The target is a bacterial protein containing a DUF370 domain, and the binder is a nanobody. The site combines a helical face with neighbouring strands and loops, mixing greasy side chains with polar groups. All structures and binding outcomes here are computed predictions, with nothing measured at the bench.

Target sequence: MPAPAVLNVGFYNFVMTDKIVALCSSESAPMRRLVQNLRKEGAVIDATQGRRTKSIIFTSGSQIVLSAISQETLAKRLAAQDGGIGPSTVELEAAEDEMEADEE

Starting nanobody: EVQLLESGGGLVQPGGSLRLSCAASGRISNVLAMAWFRQAPGKERELVSEIIKGRYIFYADSVKGRFTISRDNSKNTLYLQMNSLKPEDTAVYYCNALIYIDLSHYEYWGQGTLVTVSS

In silico complex, binder last:
Amino acid sequence: MPAPAVLNVGFYNFVMTDKIVALCSSESAPMRRLVQNLRKEGAVIDATQGRRTKSIIFTSGSQIVLSAISQETLAKRLAAQDGGIGPSTVELEAAEDEMEADEE
Amino acid sequence: EVQLLESGGGLVQPGGSLRLSCAASGRISNVLAMAWFRQAPGKERELVSEIIKGRYIFYADSVKGRFTISRDNSKNTLYLQMNSLKPEDTAVYYCNALIYIDLSHYEYWGQGTLVTVSS
């Protein structure tokens, strides 16, 4: 019950928490193949803004969401009451560090 | 733990049909995808068909229109209906599942079932 209503998945893109089925790492061959196939169906929401995909969010709806934030960091945001929306120095710094680390 | 067991392989003439089955047992919740792969002698294993999220179905170009993948959720069984079989379909066919458990995903493989298409 105390889960936040939305999850910040990067660059202020938000996913409704009650629609999340799975948070998965993007680093496996079966995940890469799955994403490639779903792109052919238009079933991918890309929230990476061109940065390296680190996680895949499976929703109860028709689409998946790609994020440049790791599944570990997203899980921490789900445990927090604000889902990464409000001021949390530790979570804001972690999200900014991950985005900066993905930039060249 | 999840186990996958294929059946239904065998010897068939060109133009014939076979139906492969893959029975899944164990903790089968949050199945992200299930698929059939095949490996012919001297070739790399290749994707034949895949069901993603129980709704998106994909086929390799070489089998499109001849093979039909389906899943019976009540029996946790994946099927591959193979029609108009050709000698180049000769291979060991493997069942594959990608399953989400406890914030992780895991890939499982069956042992394979041999399909031989020859006159």

Residues are numbered sequentially along each chain, without an antibody numbering scheme. At the start, the nanobody's CDR1 touches target Phe58, CDR2 reaches from target Leu34 and Asn37 across to Ser62, and CDR3 covers the target's Ala22 to Cys24 strand along with Pro30 and Met31. Each step makes one mutation in the best design so far.

## Position 50 in CDR2

What happens to binding when the nanobody carries glutamate 50 to arginine? It probably deteriorates sharply, and the starting design stays. Glu50 hydrogen bonds to target Asn37, whereas the arginine variant cannot be placed on the target with confidence. The mutation puts a longer, positive side chain near target Arg33, so repulsion or crowding is a plausible cause.

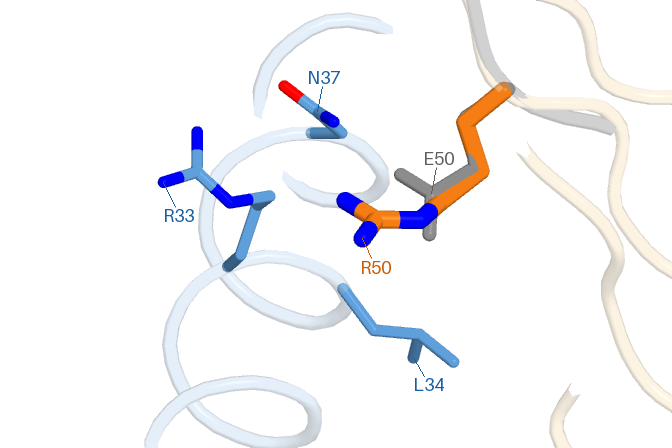
Glutamate 50 to arginine, laid onto the earlier pose near target Arg33, Leu34 and Asn37, with the old side chain gray, the new one orange and target residues blue. In every panel, a dashed line is a polar contact in that particular model; the discussion ignores those that don't recur across predictions.

## Position 100 in CDR3

Does tyrosine 100 to isoleucine make the nanobody stick better? No, it is predicted to bind worse and is dropped. Tyr100 lies against target Ala22, Leu23 and Cys24 and hydrogen bonds to the Leu23 backbone. Isoleucine, shorter and without a hydroxyl, keeps only Ala22, and binder Lys53 also slips off target Phe58. This strand seems to suit a side chain with both reach and a polar tip.

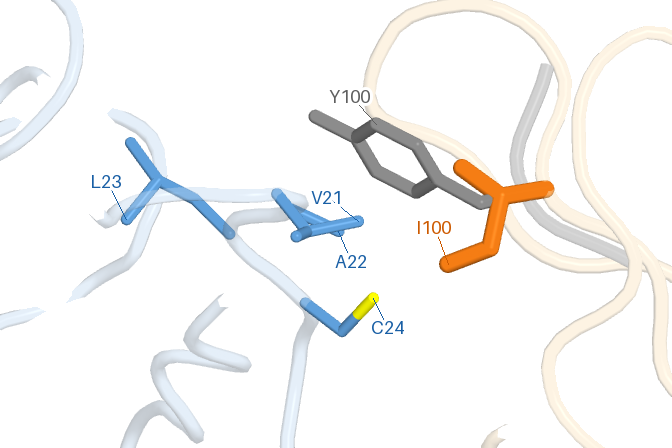
Tyrosine 100 to isoleucine, beside target Val21, Ala22, Leu23 and Cys24.

## Position 33 in CDR1

Is the alanine 33 to leucine variant a stronger binder? Yes, it is predicted to be stronger, and it becomes the best design so far. Alanine only grazes target Leu34, while leucine rests firmly against it, probably filling spare room with hydrophobic surface. Binder Lys53 also gains a hydrogen bond to the backbone of target Gln63.

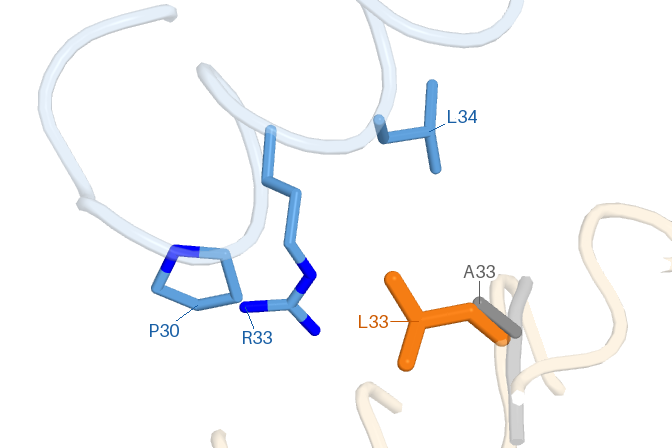
Alanine 33 to leucine, with target Pro30, Arg33 and Leu34.

## Position 100 with Leu33 in place

Does tyrosine 100 to isoleucine, made in this updated design, leave less affinity for the target? Yes, far less is predicted, so tyrosine stays. Both side chains touch target Ala22 and Cys24 this time, but only tyrosine hydrogen bonds to the Leu23 backbone. That bond disappears in both isoleucine variants, suggesting that greasy contact alone is insufficient here.

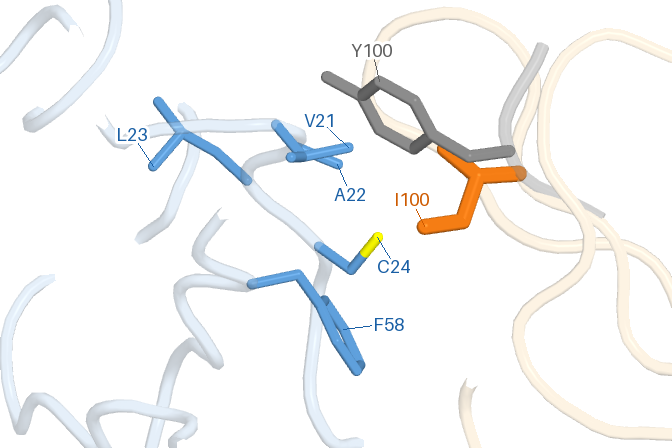
Tyrosine 100 to isoleucine, with target Val21 through Cys24 and Phe58.

## Position 53 in CDR2

Is binding preserved, improved or reduced following lysine 53 to methionine? It is predicted to improve, and Met53 joins Leu33 in the best design so far. Lysine leans on target Phe58 and hydrogen bonds to the backbones of Thr59, Gly61 and Gln63. Methionine gives up those bonds but nestles against target Phe58, Ser62 and Ile64. An uncharged chain may suit this partly hydrophobic spot because burying lysine's charge costs more than its hydrogen bonds repay.

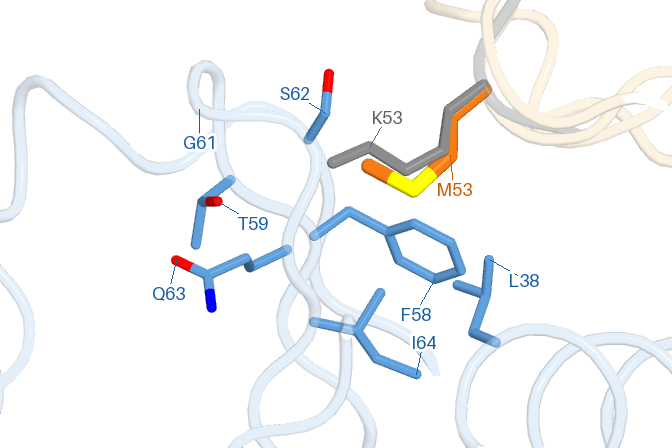
Lysine 53 to methionine, among target residues including Phe58, Ser62 and Ile64.

## Position 30 in CDR1

How is binding affected by asparagine 30 to leucine? Hardly at all in the prediction, so Asn30 stays. Asparagine brushes target Val21, and leucine brushes both Val21 and Ala22. Elsewhere, binder Phe37 meets target Arg33. Position 30 probably lies too far out on the rim for the extra hydrophobic surface to be buried.

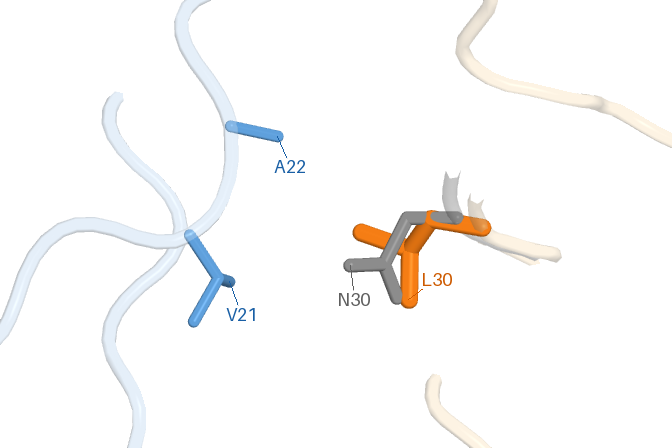
Asparagine 30 to leucine, near target Val21 and Ala22.

## Position 32 in CDR1

What happens when the nanobody carries leucine 32 to tyrosine? Binding probably falls steeply, and the mutation is discarded. Leucine touches target Phe58, and tyrosine adds Ala22, while binder Phe37 picks up target Arg33. However, binder Met53 leaves target Ser62, Tyr100 loses its bond to the target Leu23 backbone, and the Leu103 backbone loses its bond to target Gln71. The bulky ring appears to push the neighbouring loops out of position.

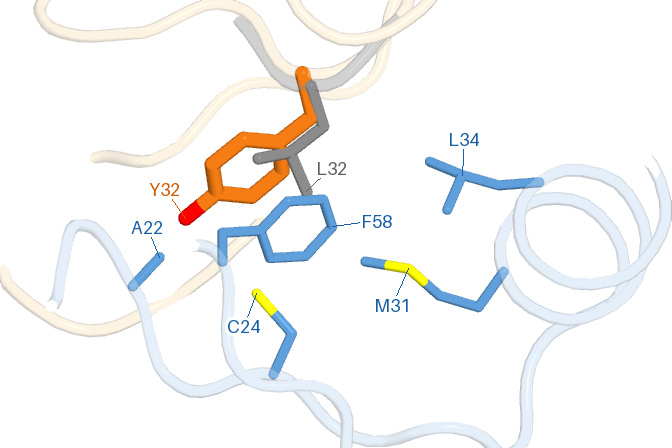
Leucine 32 to tyrosine, with target Ala22, Cys24, Met31, Leu34 and Phe58.

## Position 103 in CDR3

Does leucine 103 to glycine tighten the nanobody's grip? No, predicted binding stays roughly where it was, and leucine is retained. Leu103 hydrogen bonds to target Gln71 through its backbone. Glycine only skims target Leu23 and Gln71, while binder Phe37 gains contact with target Arg33. Neither the leucine side chain nor that bond seems essential in this design.

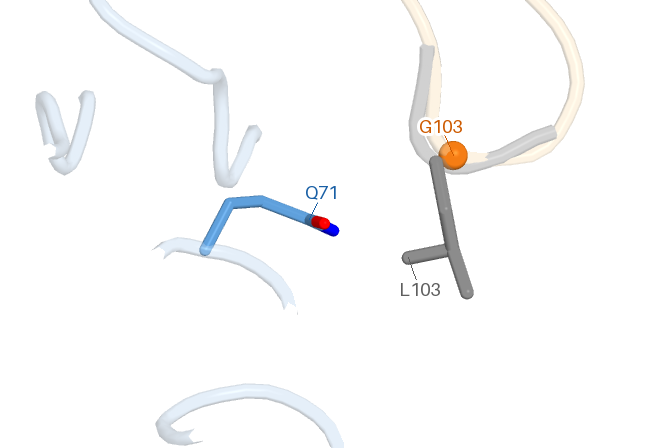
Leucine 103 to glycine, next to target Gln71.

## A different size at position 33

Is the leucine 33 to valine variant a stronger binder? No, it is predicted to be weaker, so Leu33 stays. Leucine sits snugly on target Leu34, but valine scarcely reaches it, much like the original alanine. Binder Glu107 also loses contact with target Pro30. Together, these variants suggest that the position needs enough length to span the gap.

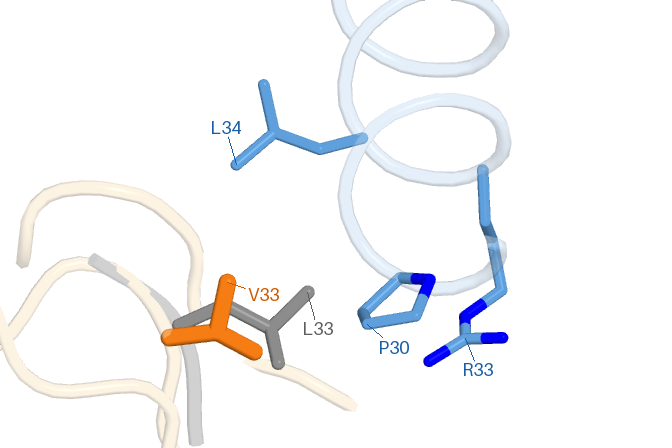
Leucine 33 to valine, with target Pro30, Arg33 and Leu34.

## A charge at position 100

Does the tyrosine 100 to glutamate variant retain less affinity than the best design so far? Yes, much less is expected, and it is set aside. Tyrosine covers target Ala22, Leu23 and Cys24 and bonds to the Leu23 backbone, while glutamate yields no reliable model of the complex. A carboxylate is probably a poor match for this largely nonpolar patch, and it cannot donate a hydrogen bond as tyrosine's hydroxyl can.

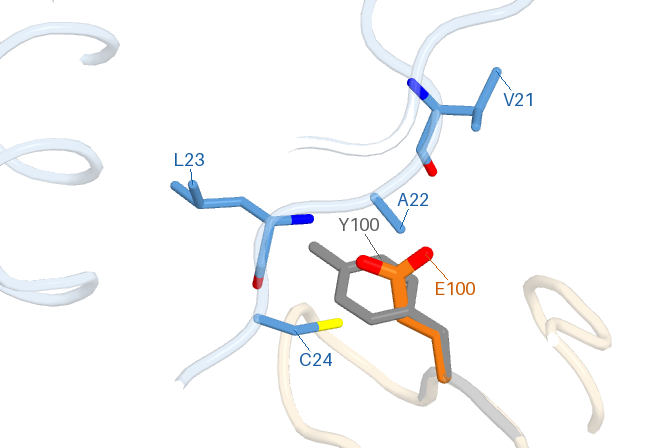
Tyrosine 100 to glutamate, laid onto the earlier pose beside target Val21 through Cys24.

## A branched side chain at position 103

Is binding preserved, improved or reduced following leucine 103 to valine? It is predicted to be preserved, and the design stays as it is. Valine makes the same backbone hydrogen bond to target Gln71 as leucine. Taken with the glycine result, this suggests that side chain size matters little here.

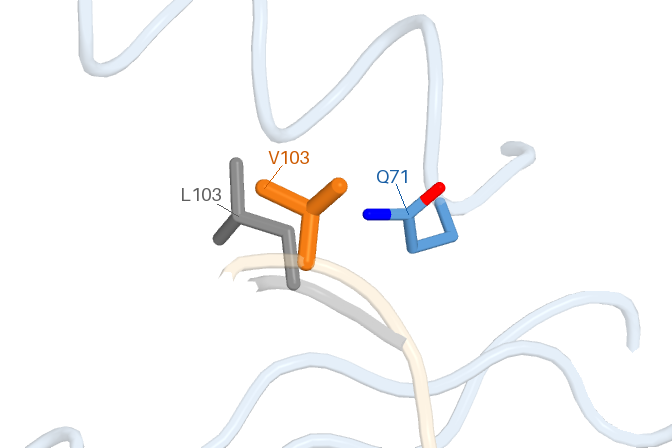
Leucine 103 to valine, next to target Gln71.

## A flexible side chain at position 32

How is binding affected by leucine 32 to methionine? Negatively, according to the prediction, so the mutation is left behind. Methionine keeps leucine's contact with target Phe58 and adds Cys24 and Met31, so the contacts do not explain the decline. One possibility is that a longer, more flexible chain fits this space less comfortably.

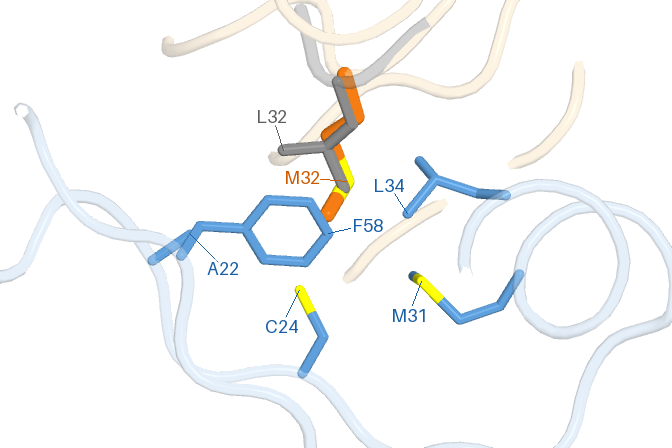
Leucine 32 to methionine, with target Ala22, Cys24, Met31, Leu34 and Phe58.

## Position 56 in CDR2

What happens when the nanobody carries tyrosine 56 to threonine? Binding probably suffers badly, and tyrosine is kept. Tyr56 spreads across target Leu38, Glu41, Ala43 and Ser62 and hydrogen bonds to the Ser62 backbone. Threonine reaches only Leu38. Binder Met53 also loses target Ser62 and Ile64, and binder Arg55 loses Ser62. New contacts from binder Phe37 and Asn96 to target Arg33 do not compensate. The long aromatic side chain seems to anchor its whole loop.

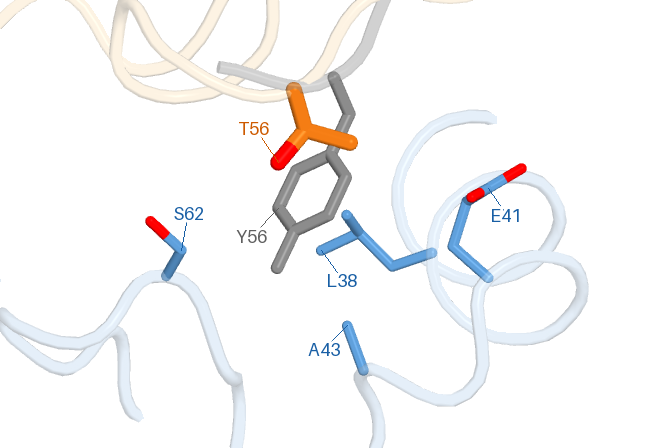
Tyrosine 56 to threonine, with target Leu38, Glu41, Ala43 and Ser62.

## Position 105 in CDR3

Does histidine 105 to glutamine help the nanobody hold on? No, computed binding is about level, so His105 remains. Histidine touches target Cys24 and Met31 and hydrogen bonds to Ser28. Glutamine keeps Cys24 and bonds to the Ser25 backbone instead. Binder Asn30 also settles against target Val21, and binder Glu50 against target Arg33. One polar side chain can apparently stand in for another beside this serine-rich loop.

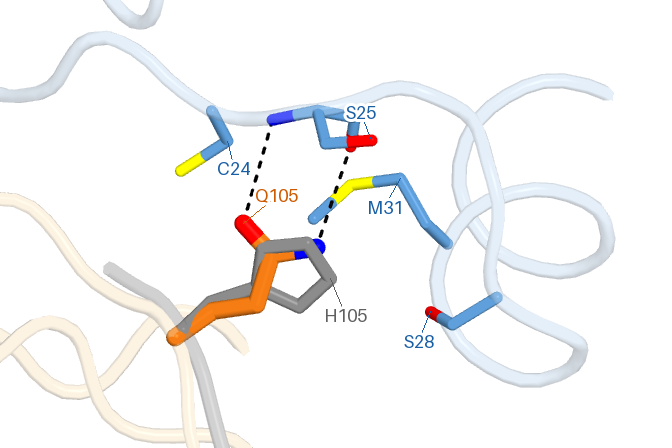
Histidine 105 to glutamine, with target Cys24, Ser25, Ser28 and Met31.

## Position 58 in CDR2

Is the phenylalanine 58 to proline variant a stronger binder? No, it is expected to be weaker and is not carried forward. The nanobody's Phe58 lies against target Asn37 and Glu41, whereas proline makes only glancing contact with Asn37. Binder Ile52 gains contact with Asn37, but that seems a poor replacement for a broad ring on the helix. Proline may also strain the nanobody's backbone.

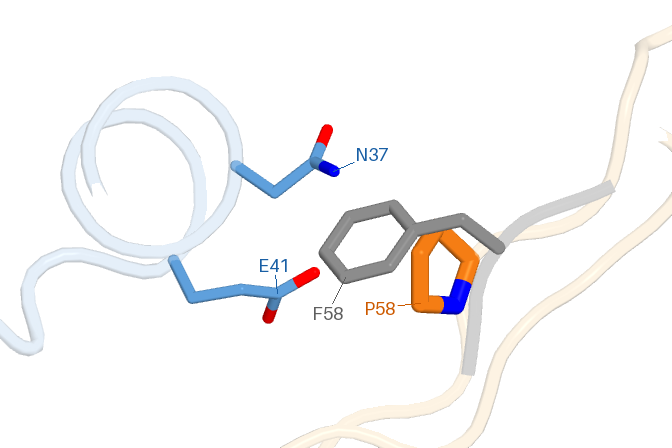
Binder phenylalanine 58 to proline, facing target Asn37 and Glu41.

## An isomer at position 32

Does the leucine 32 to isoleucine variant retain less affinity than the best design so far? No, it is predicted to hold more, and it takes over as the best design so far. Both residues touch target Phe58, so the visible changes lie elsewhere. Binder Glu50 now rests against target Arg33, binder Arg55 hydrogen bonds to target Ser62, and binder Leu103 trades its backbone bond to target Gln71 for contact with target Leu23. Isoleucine branches closer to the backbone, and this compact shape may let the surrounding loops settle better than they do with leucine, methionine or tyrosine.

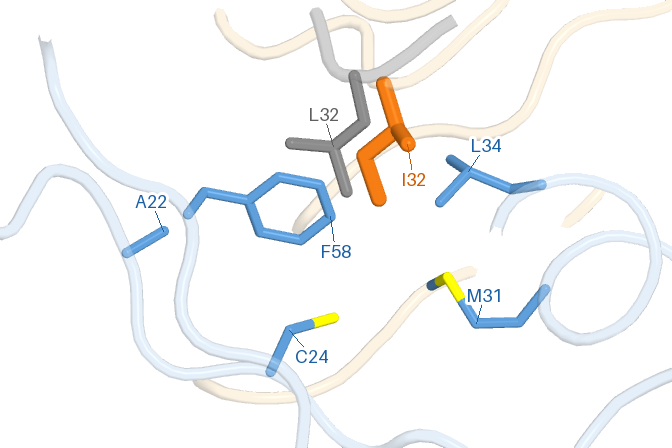
Leucine 32 to isoleucine, with target Ala22, Cys24, Met31, Leu34 and Phe58.

## A nonpolar side chain at position 105

Is binding preserved, improved or reduced following histidine 105 to valine? It is predicted to be reduced, so histidine stays. In this design, His105 touches target Cys24, Ser25, Ser26, Ser28 and Met31, with hydrogen bonds to Ser25 and Ser28. Valine keeps only Cys24 and Met31. Binder Leu33, Glu50 and Tyr100 also lose their packing against target Leu34, Arg33 and Leu23, respectively. Since glutamine is tolerated, the likely requirement is a side chain that can reach the loop and hydrogen bond to it.

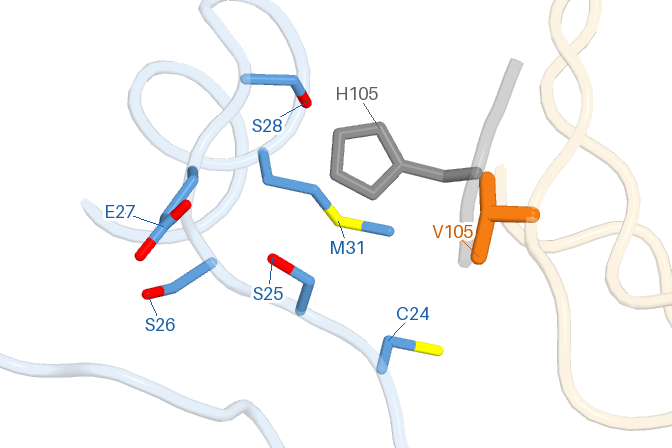
Histidine 105 to valine, with target Cys24 through Ser28 and Met31.

## What this target wants

The best design overall carries leucine 32 to isoleucine, alanine 33 to leucine and lysine 53 to methionine. It is predicted to bind far better than the starting nanobody, with a confidently modelled interface.

Final nanobody: EVQLLESGGGLVQPGGSLRLSCAASGRISNVILMAWFRQAPGKERELVSEIIMGRYIFYADSVKGRFTISRDNSKNTLYLQMNSLKPEDTAVYYCNALIYIDLSHYEYWGQGTLVTVSS

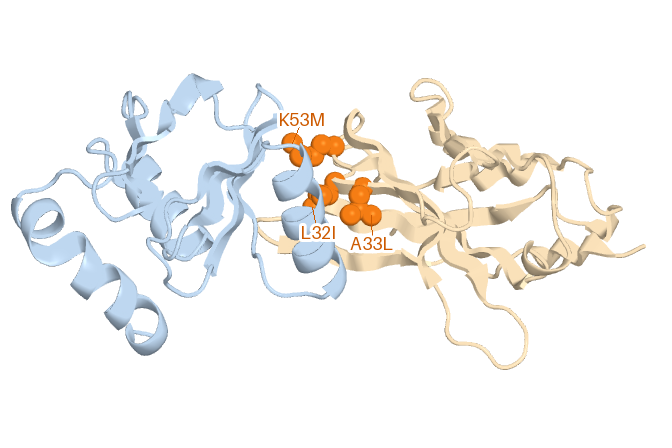
The whole final complex, with the target pale blue, the binder pale orange and the side chains that differ from the start as orange spheres.

The predictions favor two tyrosine anchors on the binder, each combining broad packing with a hydrogen bond to target backbone: Tyr56 at target Ser62 and Tyr100 at target Leu23. They also favor hydrophobic side chains of the right shape, with compact Ile32 against target Phe58, Leu33 reaching target Leu34, and Met53 lying on target Phe58 and Ile64. The binder's own Phe58 supplies a broad surface against target Asn37 and Glu41.

Polar partners are favored at binder position 50, where glutamate ends up hydrogen bonded to target Asn37 and in a salt bridge with Arg33, and at 105, where histidine or glutamine engages the serine-rich loop. Binder positions 30 and 103 tolerate the substitutions tried.

The predictions argue against replacing either tyrosine anchor, putting arginine at 50 or proline at 58, using longer or bulkier side chains at 32, and choosing side chains too short to reach their partners at 33 or 105.